The target was the SnoaL-like domain-containing protein from Halioglobus sp. HI00S01.

Target sequence: MGYHMAKSFLEPQAFDCSYKPSEAEKKIPEQLADKWSQGDTDALAMLWADNVKYESWVGIGKIRSVYQEIFDCTTNRKLVIRSTEWTRDPVTVTGEAMLYATGCGWWPEGKLFKYSLTLNAAGEIDQMFWWWRDEFQVASL

Starting minibinder sequence: MEELVSRLIEIFERKIERLDREDVEDVKDDFIDEATDLLSKELGYPKGVMEYNFRSLLAFYIRLAYKYRDNPEAIEKIKEMLREKLRKQLQ

A model of the two together, with the target as the first chain:
Amino acid sequence: MGYHMAKSFLEPQAFDCSYKPSEAEKKIPEQLADKWSQGDTDALAMLWADNVKYESWVGIGKIRSVYQEIFDCTTNRKLVIRSTEWTRDPVTVTGEAMLYATGCGWWPEGKLFKYSLTLNAAGEIDQMFWWWRDEFQVASL
Amino acid sequence: MEELVSRLIEIFERKIERLDREDVEDVKDDFIDEATDLLSKELGYPKGVMEYNFRSLLAFYIRLAYKYRDNPEAIEKIKEMLREKLRKQLQ
């Protein structure tokens, strides 16, 4: 989890923030997973707002180019969404996913990630994060 | 592999010395830039891939070092935690 996203996960169970997504919204994590698995940068980017943000990367152009580099050097890509949980203000889906890819230091046997996708009013992804579960452990300071 | 981890920690050490006089986000960006250059050169993968794989980890540790910058014992523990995470990610 990114440190920005860790704060949102520490809030009380979403008795104030829970959300029932529309049928179109429910499909977004699966559509992202399918397009990532296909390695189709243009199709994947259709899910993003022009101002999509991933940490310090802002804008669809920068993020497209990063995904293109990944897809150019990997094969046998598969992203499998394992869970979803929806909250609002803003509309956000979080969960776990398994990512598989061969090449460029990726994980052909799969790696468990946590993810967060935030949607704008048009249903486009305008913020996202992907991280390992233990990436942000701060125990024993 | 242990040599690469040690070189990454050396970069981290140089960057955290700047945290009391520079904007933490600028130091973070410089750390990510230099660390992923090293990773790209030593592992032979594109820099964008290294940024994607390591950005969240590296950003987190700079911000953690900023939070505890006035506590030398905490800083030493943070360096050891980062060393272990880098070993795991590079395996």
């Amino acid at each position: 989890m990114g440190y920005h996203m860790a704060k949102s996960f520490l809030e009380p169970q979403a008795f104030d923030c829970s959300y029932k997504p529309s049928e179109a919204e429910k499909k977004i994590p699966e559509q992202l997973a399918d397009k990532w698995s296909q390695g189709d940068t243009d199709a994947l980017a259709m899910l993003w707002a022009d101002n999509v943000k991933y940490e310090s990367w802002v804008g669809i152009g920068k993020i497209r180019s990063v995904y293109q580099e990944i897809f150019d050097c990997t094969t046998n890509r598969k992203l499998v969404i394992r869970s979803t949980e929806w909250t609002r203000d803003p509309v956000t889906v979080t969960g776990e996913a398994m990512l598989y890819a061969t090449g460029c230091g990726w994980w052909p046997e799969g790696k468990l990630f946590k993810y967060s996708l935030t949607l704008n009013a048009a249903g486009e992804i305008d913020q996202m994060f992907w991280w390992w579960r233990d990436e942000f452990q701060v125990a024993s300071l | 592999m242990e040599e690469l981890v040690s070189r990454l920690i050396e970069i981290f050490e140089r960057k955290i010395e700047r945290l009391d006089r520079e904007d933490v986000e600028d130091v973070k960006d410089d750390f990510i830039d230099e660390a992923t250059d090293l990773l790209s050169k030593e592992l032979g993968y594109p820099k964008g891939v290294m940024e994607y794989n390591f950005r969240s980890l590296l950003a987190f540790y700079i911000r953690l070092a900023y939070k505890y910058r006035d506590n030398p014992e905490a800083i030493e523990k943070i360096k050891e935690m980062l060393r272990e995470k880098l070993r795991k990610q590079l395996q």

All structures here were computed, and every verdict on binding came from a prediction of the interface rather than a measurement.

The first variant carried E51Q, which removed a negative charge from helix 3 of the binder. The contacts of E51 were unknown, because the starting design could not be placed reliably on the target. Predicted binding hardly changed, and the starting design remained the reference, the best design so far. Q51 lay against target W57, to no evident benefit.

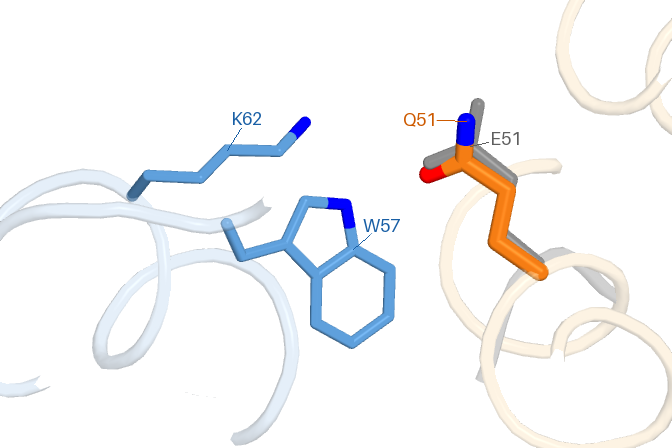
E51Q beside target W57 and K62, with the old side chain in gray, the new one in orange and target residues in blue. The close-ups each come from a single predicted structure, whose polar contacts are dashed; some don't hold up in repeat predictions, and the text doesn't count them.

Y52F took the hydroxyl off another helix 3 residue whose contacts were unknown. This variant was predicted to bind better and became the reference. F52 sat among target Y54, W57, Y67, I70, W106 and W130. Such a largely aromatic pocket probably suited a plain ring, since burying a hydroxyl without a hydrogen-bond partner is costly.

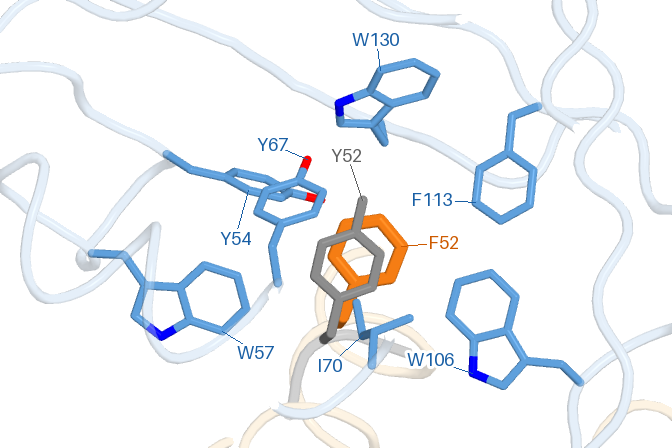
Y52F among target Y54, W57, Y67, I70, W106, F113 and W130.

M50E, E51D and L57F were combined in helix 3. M50 had grazed target C104, E51 had packed against and hydrogen-bonded to target W57, and L57 had rested on target E135. The variant scored far below the reference and had no reliable placement. The shorter aspartate may have fallen short of W57, but the three effects could not be separated.

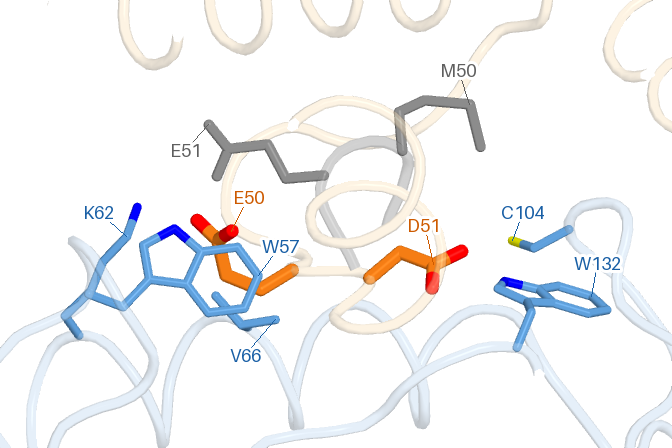
M50E and E51D laid onto the reference pose, near target W57, K62, V66, C104 and W132.

The next variant joined Y45L, L57T and M81L. The binder's loop residue Y45 had lain on target C104 and G105, L57 had met target E135, and M81 in helix 4 had brushed target V138, A139 and L141. The modelled interaction got weaker, and the binder's position became uncertain. Lost packing at position 45 or 57 was one possible cause.

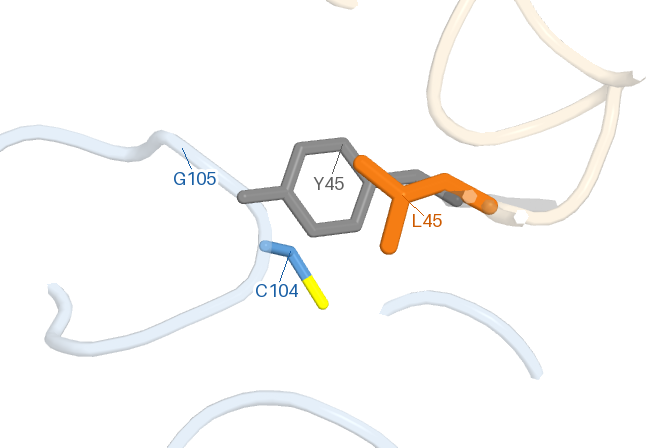
Y45L next to target C104 and G105.

Y45M came with N53D and K85S. Y45 had covered target C104 and G105, while N53 had touched target W106 and made a backbone hydrogen bond to target W132. K85 had only skimmed target D134 and Q137. By the model, this variant was much less likely to bind. No dependable complex emerged, though a new charge beside tryptophans could have contributed.

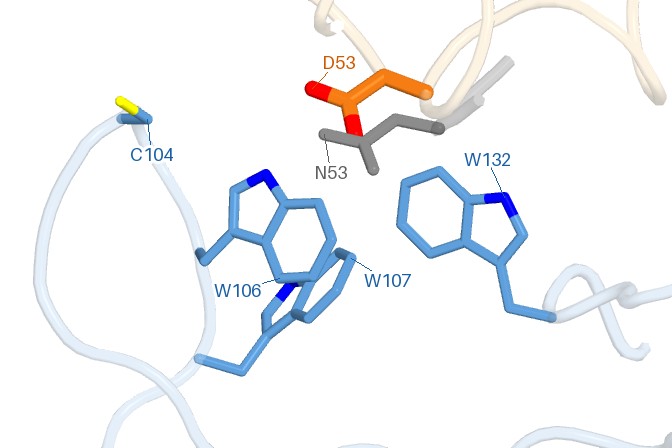
N53D near target C104, W106, W107 and W132.

D29S in helix 2 accompanied Y45D and P46W in the loop. On the target, D29 had lightly touched S56, Y45 had met C104 and G105, and P46 had rested on E69. The set was predicted to weaken binding greatly, and its contacts could not be assigned. Losing both an aromatic ring and a rigid proline may have unsettled the loop.

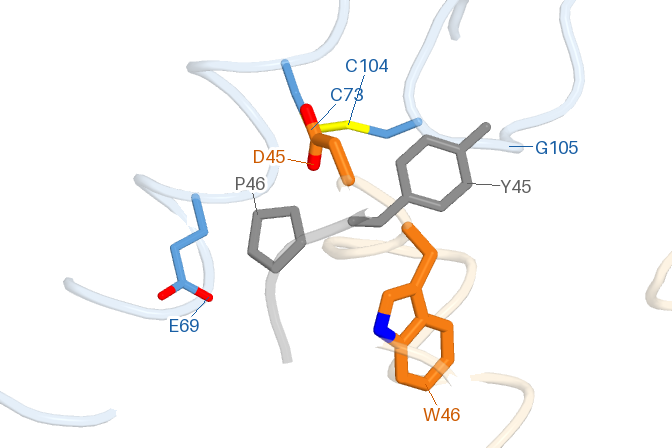
Y45D and P46W superimposed on the reference pose, with target E69, C73, C104 and G105.

S6N altered a helix 1 residue with no lasting target contact. The variant scored level with the reference and was not kept. N6 also stayed off the interface, which probably explained the tolerance. Elsewhere, binder S56 traded its hydrogen bond to the backbone of target W130 for one to target E135, and binder Q89 reached target W107.

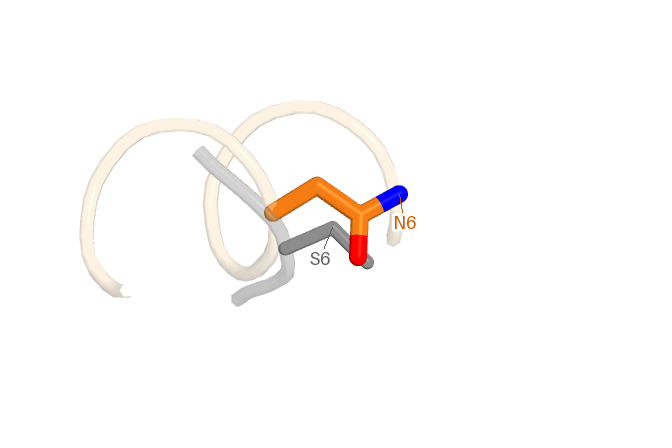
S6N, with no target residue close enough to be drawn.

V49F enlarged a helix 3 side chain that had fitted against target E69 and I70. Predicted binding became far weaker, and the binder no longer had a well-defined position. The likely inference was that a space suited to valine could not hold a phenyl ring.

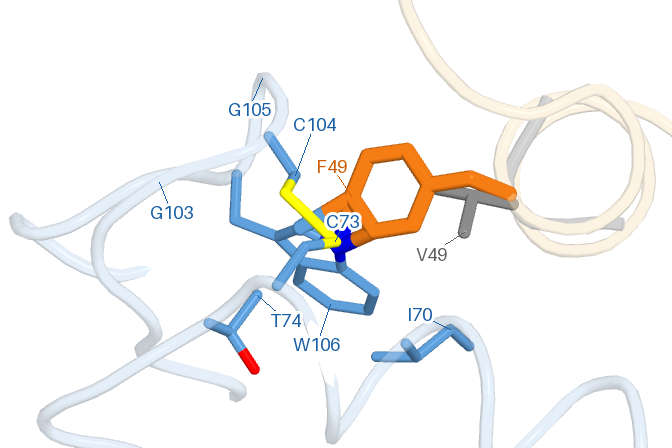
V49F amid target I70, C73, T74, G103, C104, G105 and W106.

F52L, R55E and S56H all lay in helix 3. F52 had filled the aromatic pocket, and R55 had packed against target E55 and hydrogen-bonded to target S56. The binder's own S56 had bonded to the backbone of target W130 and touched target W131. The variant scored far below the reference, with no trustworthy placement. An underfilled pocket, charge repulsion and crowding by histidine were all plausible causes.

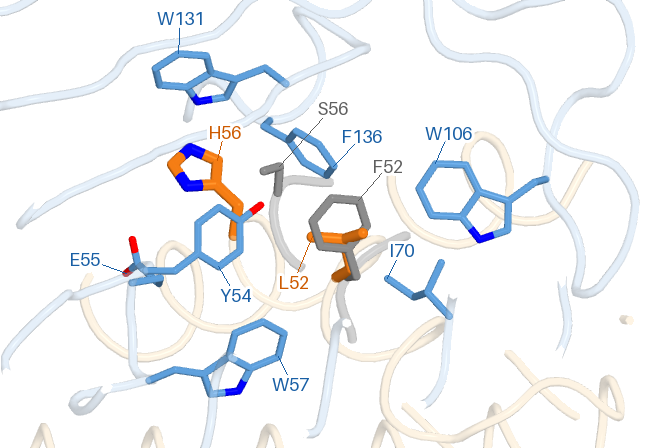
F52L and S56H with target Y54, E55, W57, I70, W106, W131 and F136.

Y45P, N53Y and Q89K followed. On the target, Y45 had contacted C104 and G105, N53 had engaged W106 and W132, and Q89 in helix 4 had leaned on W132. The variant was predicted to bind worse. P45 had no stable partner, Y53 packed against target W132 and E135, and K89 just reached E135. The binder shifted, bringing helix 2 against target E55 and S56 while its P46, G48 and V49 left target E69. The new contacts apparently did not repay the losses.

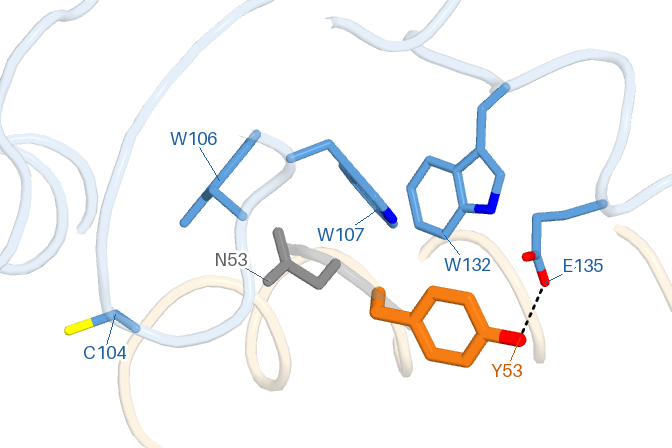
N53Y beside target C104, W106, W107, W132 and E135.

R55M and Y68H in helix 3 were tried with M81Q in helix 4. R55 had contacted target E55 and S56, Y68 had rested on target L141, and M81 had grazed target V138, A139 and L141. The modelled interaction got much stronger, and all three mutations joined Y52F in the new reference.

M55 lay along target Y54, E55, S56 and W57, and H68 kept the contact with L141. Q81 packed against target A139 and hydrogen-bonded to the backbone of A139 and S140. Among other rearrangements, binder P46 gained target C73 and C104, while binder F52 lost target Y54. Methionine probably supplied flexible nonpolar packing, and glutamine a partner for exposed backbone, but no mutation was tested alone.

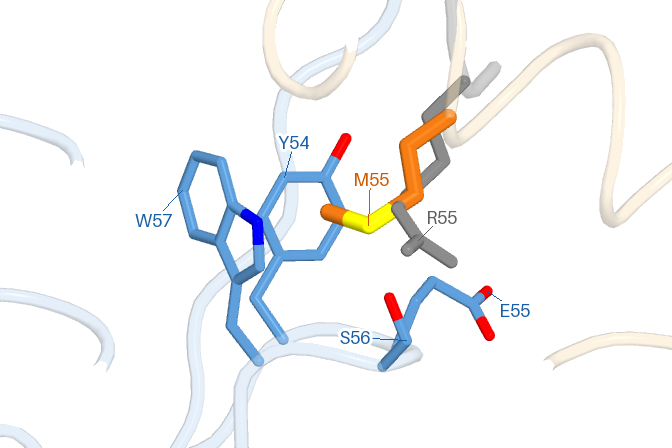
R55M alongside target Y54, E55, S56 and W57.

E51Q, M55V and Q89N were then made together. E51 had engaged target W57 and formed a salt bridge with target K62, M55 had spanned target Y54 through W57, and Q89 had touched target W132. The model rated this variant much less likely to bind. Q51 still touched W57 but lacked the hydrogen bond and salt bridge, V55 missed target S56, and N89 kept W132. Binder F52 also lost target W57, so a looser hold around that tryptophan may have been responsible.

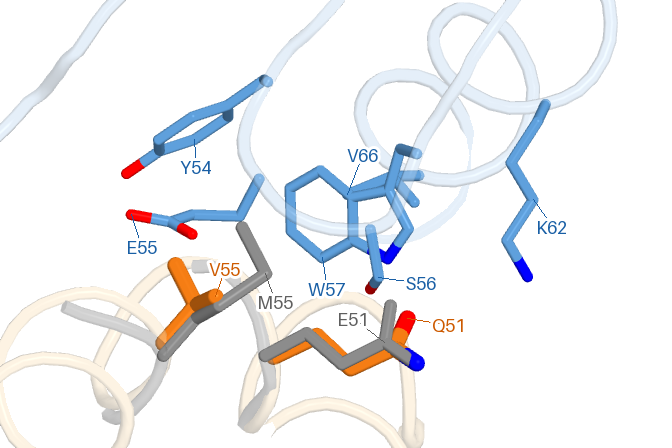
M55V and E51Q near target Y54, E55, S56, W57, K62 and V66.

Another variant grouped S6D, I62L and I78V. Of the old residues, only I78 in helix 4 had a consistent partner, target L141. Predicted binding was essentially unchanged, and the reference stayed. V78 still reached L141, while D6 and L62 remained off the interface. Two contacts disappeared at little apparent cost, binder P46 with target C104 and binder A59 with target E55.

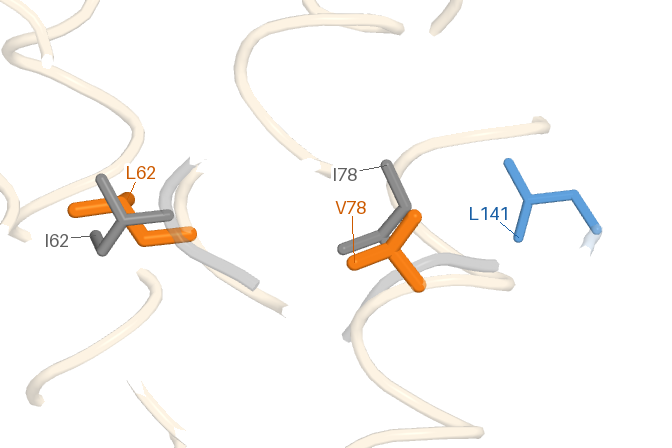
I78V and I62L, shown with target L141.

K28E was combined with L64I and K77Q. K28 in helix 2 had formed a salt bridge with target E55. L64 had brushed target L141, and K77 had packed against that leucine and hydrogen-bonded to its backbone. The variant was predicted to bind far worse. E28 now put a negative charge beside target E55, I64 lost its contact, and Q77 kept only the packing. Turning attraction into repulsion seemed the likeliest cause, although it was not isolated.

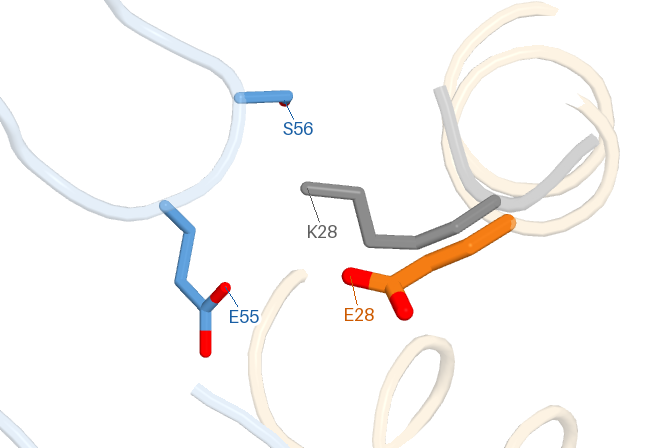
K28E next to target E55 and S56.

F52L was next made alone. In this reference, F52 had contacted target W57, I70, L99, W106, F113 and W130. The modelled interaction weakened sharply. Leucine kept W57, I70 and W106 but did not reach the rest, and binder S56 lost its bond to the backbone of target W130. Nonpolar character alone seemed insufficient, and the pocket probably needed the length and flat face of the ring.

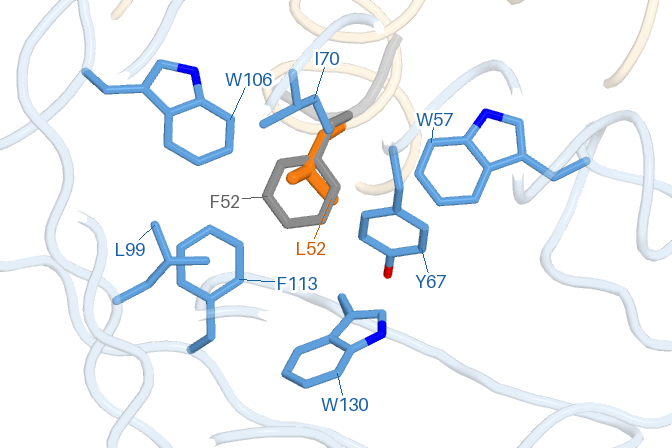
F52L among target W57, Y67, I70, L99, W106, F113 and W130.

E51D, also alone, shortened the side chain that had bonded to target W57 and paired with target K62. It scored far below the reference, and the complex could no longer be modelled with confidence. Since the charge was preserved, reach was probably what aspartate lacked. This mutation might also have sufficed to explain the earlier result with M50E and L57F.

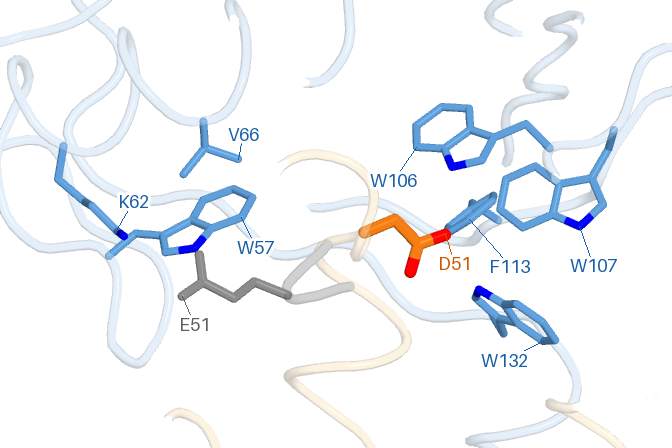
E51D laid onto the reference pose, with target residues including W57, K62 and V66.

K85R exchanged one positive residue for another in helix 4, where K85 had hydrogen-bonded to the backbone of target D134 and Q137. By the model, binding was about as likely as before, and lysine was retained. R85 bonded to the backbone of target D134 and E135 and packed against E135, suggesting that either long donor could serve.

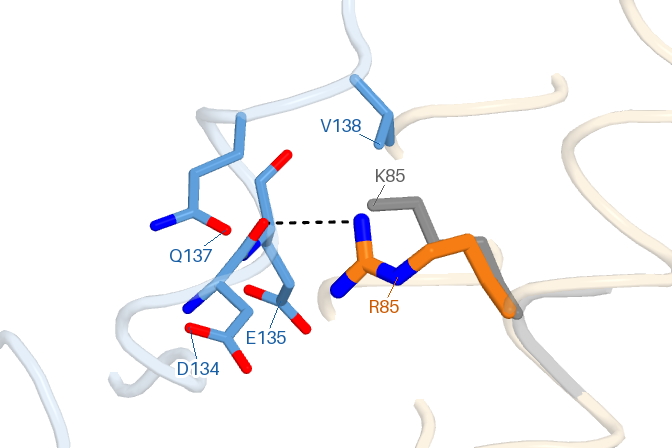
K85R beside target D134, E135, Q137 and V138.

Y45D by itself replaced the loop tyrosine that had lain over target C104 and G105. The mutation was predicted to weaken binding severely, and it left the binder without a reliable position. Glycine leaves backbone open for a flat ring to cover, a role that a short, charged side chain probably could not fill.

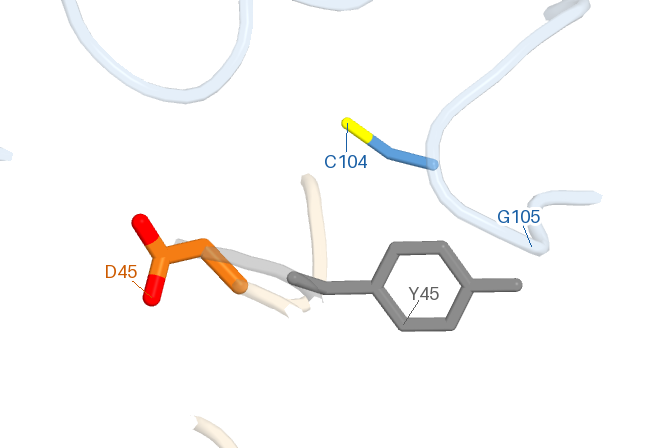
Y45D superimposed on the reference pose, next to target C104 and G105.

K77N shortened the helix 4 residue that had packed against target L141 and bonded to its backbone. The variant scored on a par with the reference and was not adopted. N77 only grazed L141, and binder P46 lost target C104. The lysine's hydrogen bond thus appeared dispensable, which made K77Q a less likely explanation for the earlier result with K28E.

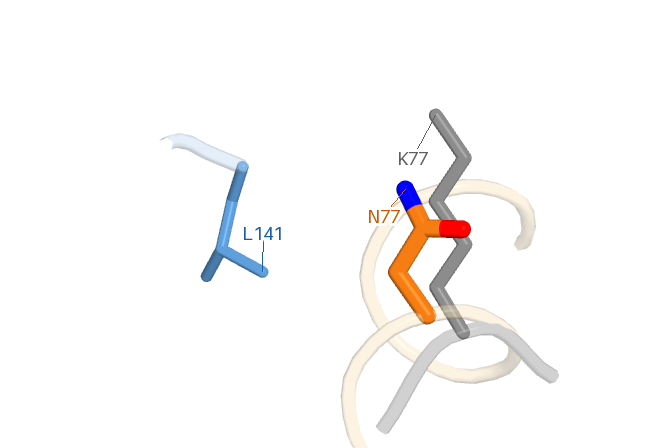
K77N near target L141.

The best design overall carried Y52F, R55M, Y68H and M81Q. It had a confidently modelled interface and was predicted to bind far better than the starting design.

Final sequence: MEELVSRLIEIFERKIERLDREDVEDVKDDFIDEATDLLSKELGYPKGVMEFNFMSLLAFYIRLAYKHRDNPEAIEKIKEQLREKLRKQLQ

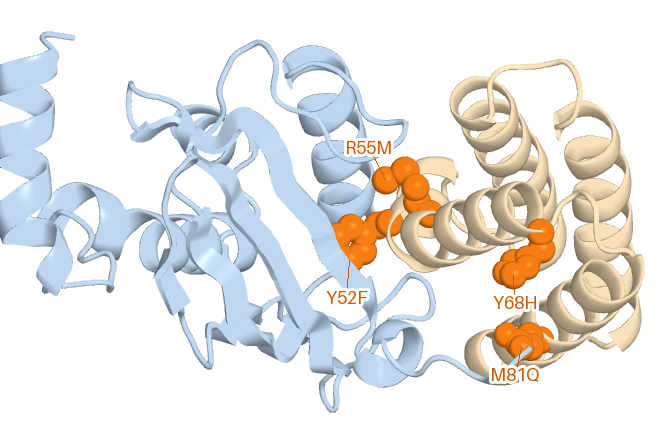
The whole final complex, with the target in pale blue, the binder in pale orange and side chains that differ from the start as orange spheres.

Against this target, the predictions favored an interface centered on binder helix 3. Position 52 called for phenylalanine, rather than tyrosine or leucine, in the pocket lined by target W57, I70, L99, W106, F113 and W130. Position 51 was best served by glutamate, long enough to reach target W57 and K62, and position 49 by a compact nonpolar residue such as valine. In the preceding loop, tyrosine at 45 was favored for covering target C104 and G105.

Around that core, the predictions favored M55, H68 and Q81 as a set, with methionine along target Y54 through W57 and glutamine bonding to the backbone of target A139 and S140. Positive charge appeared to suit target E55, which formed salt bridges with binder K28 and R63. Binder positions 6, 62, 77, 78 and 85 tolerated the substitutions tried. The changes to avoid, by the model, were aspartate at 45 or 51, a bulky ring at 49, loss of the ring at 52 and, less certainly, added negative charge facing target E55.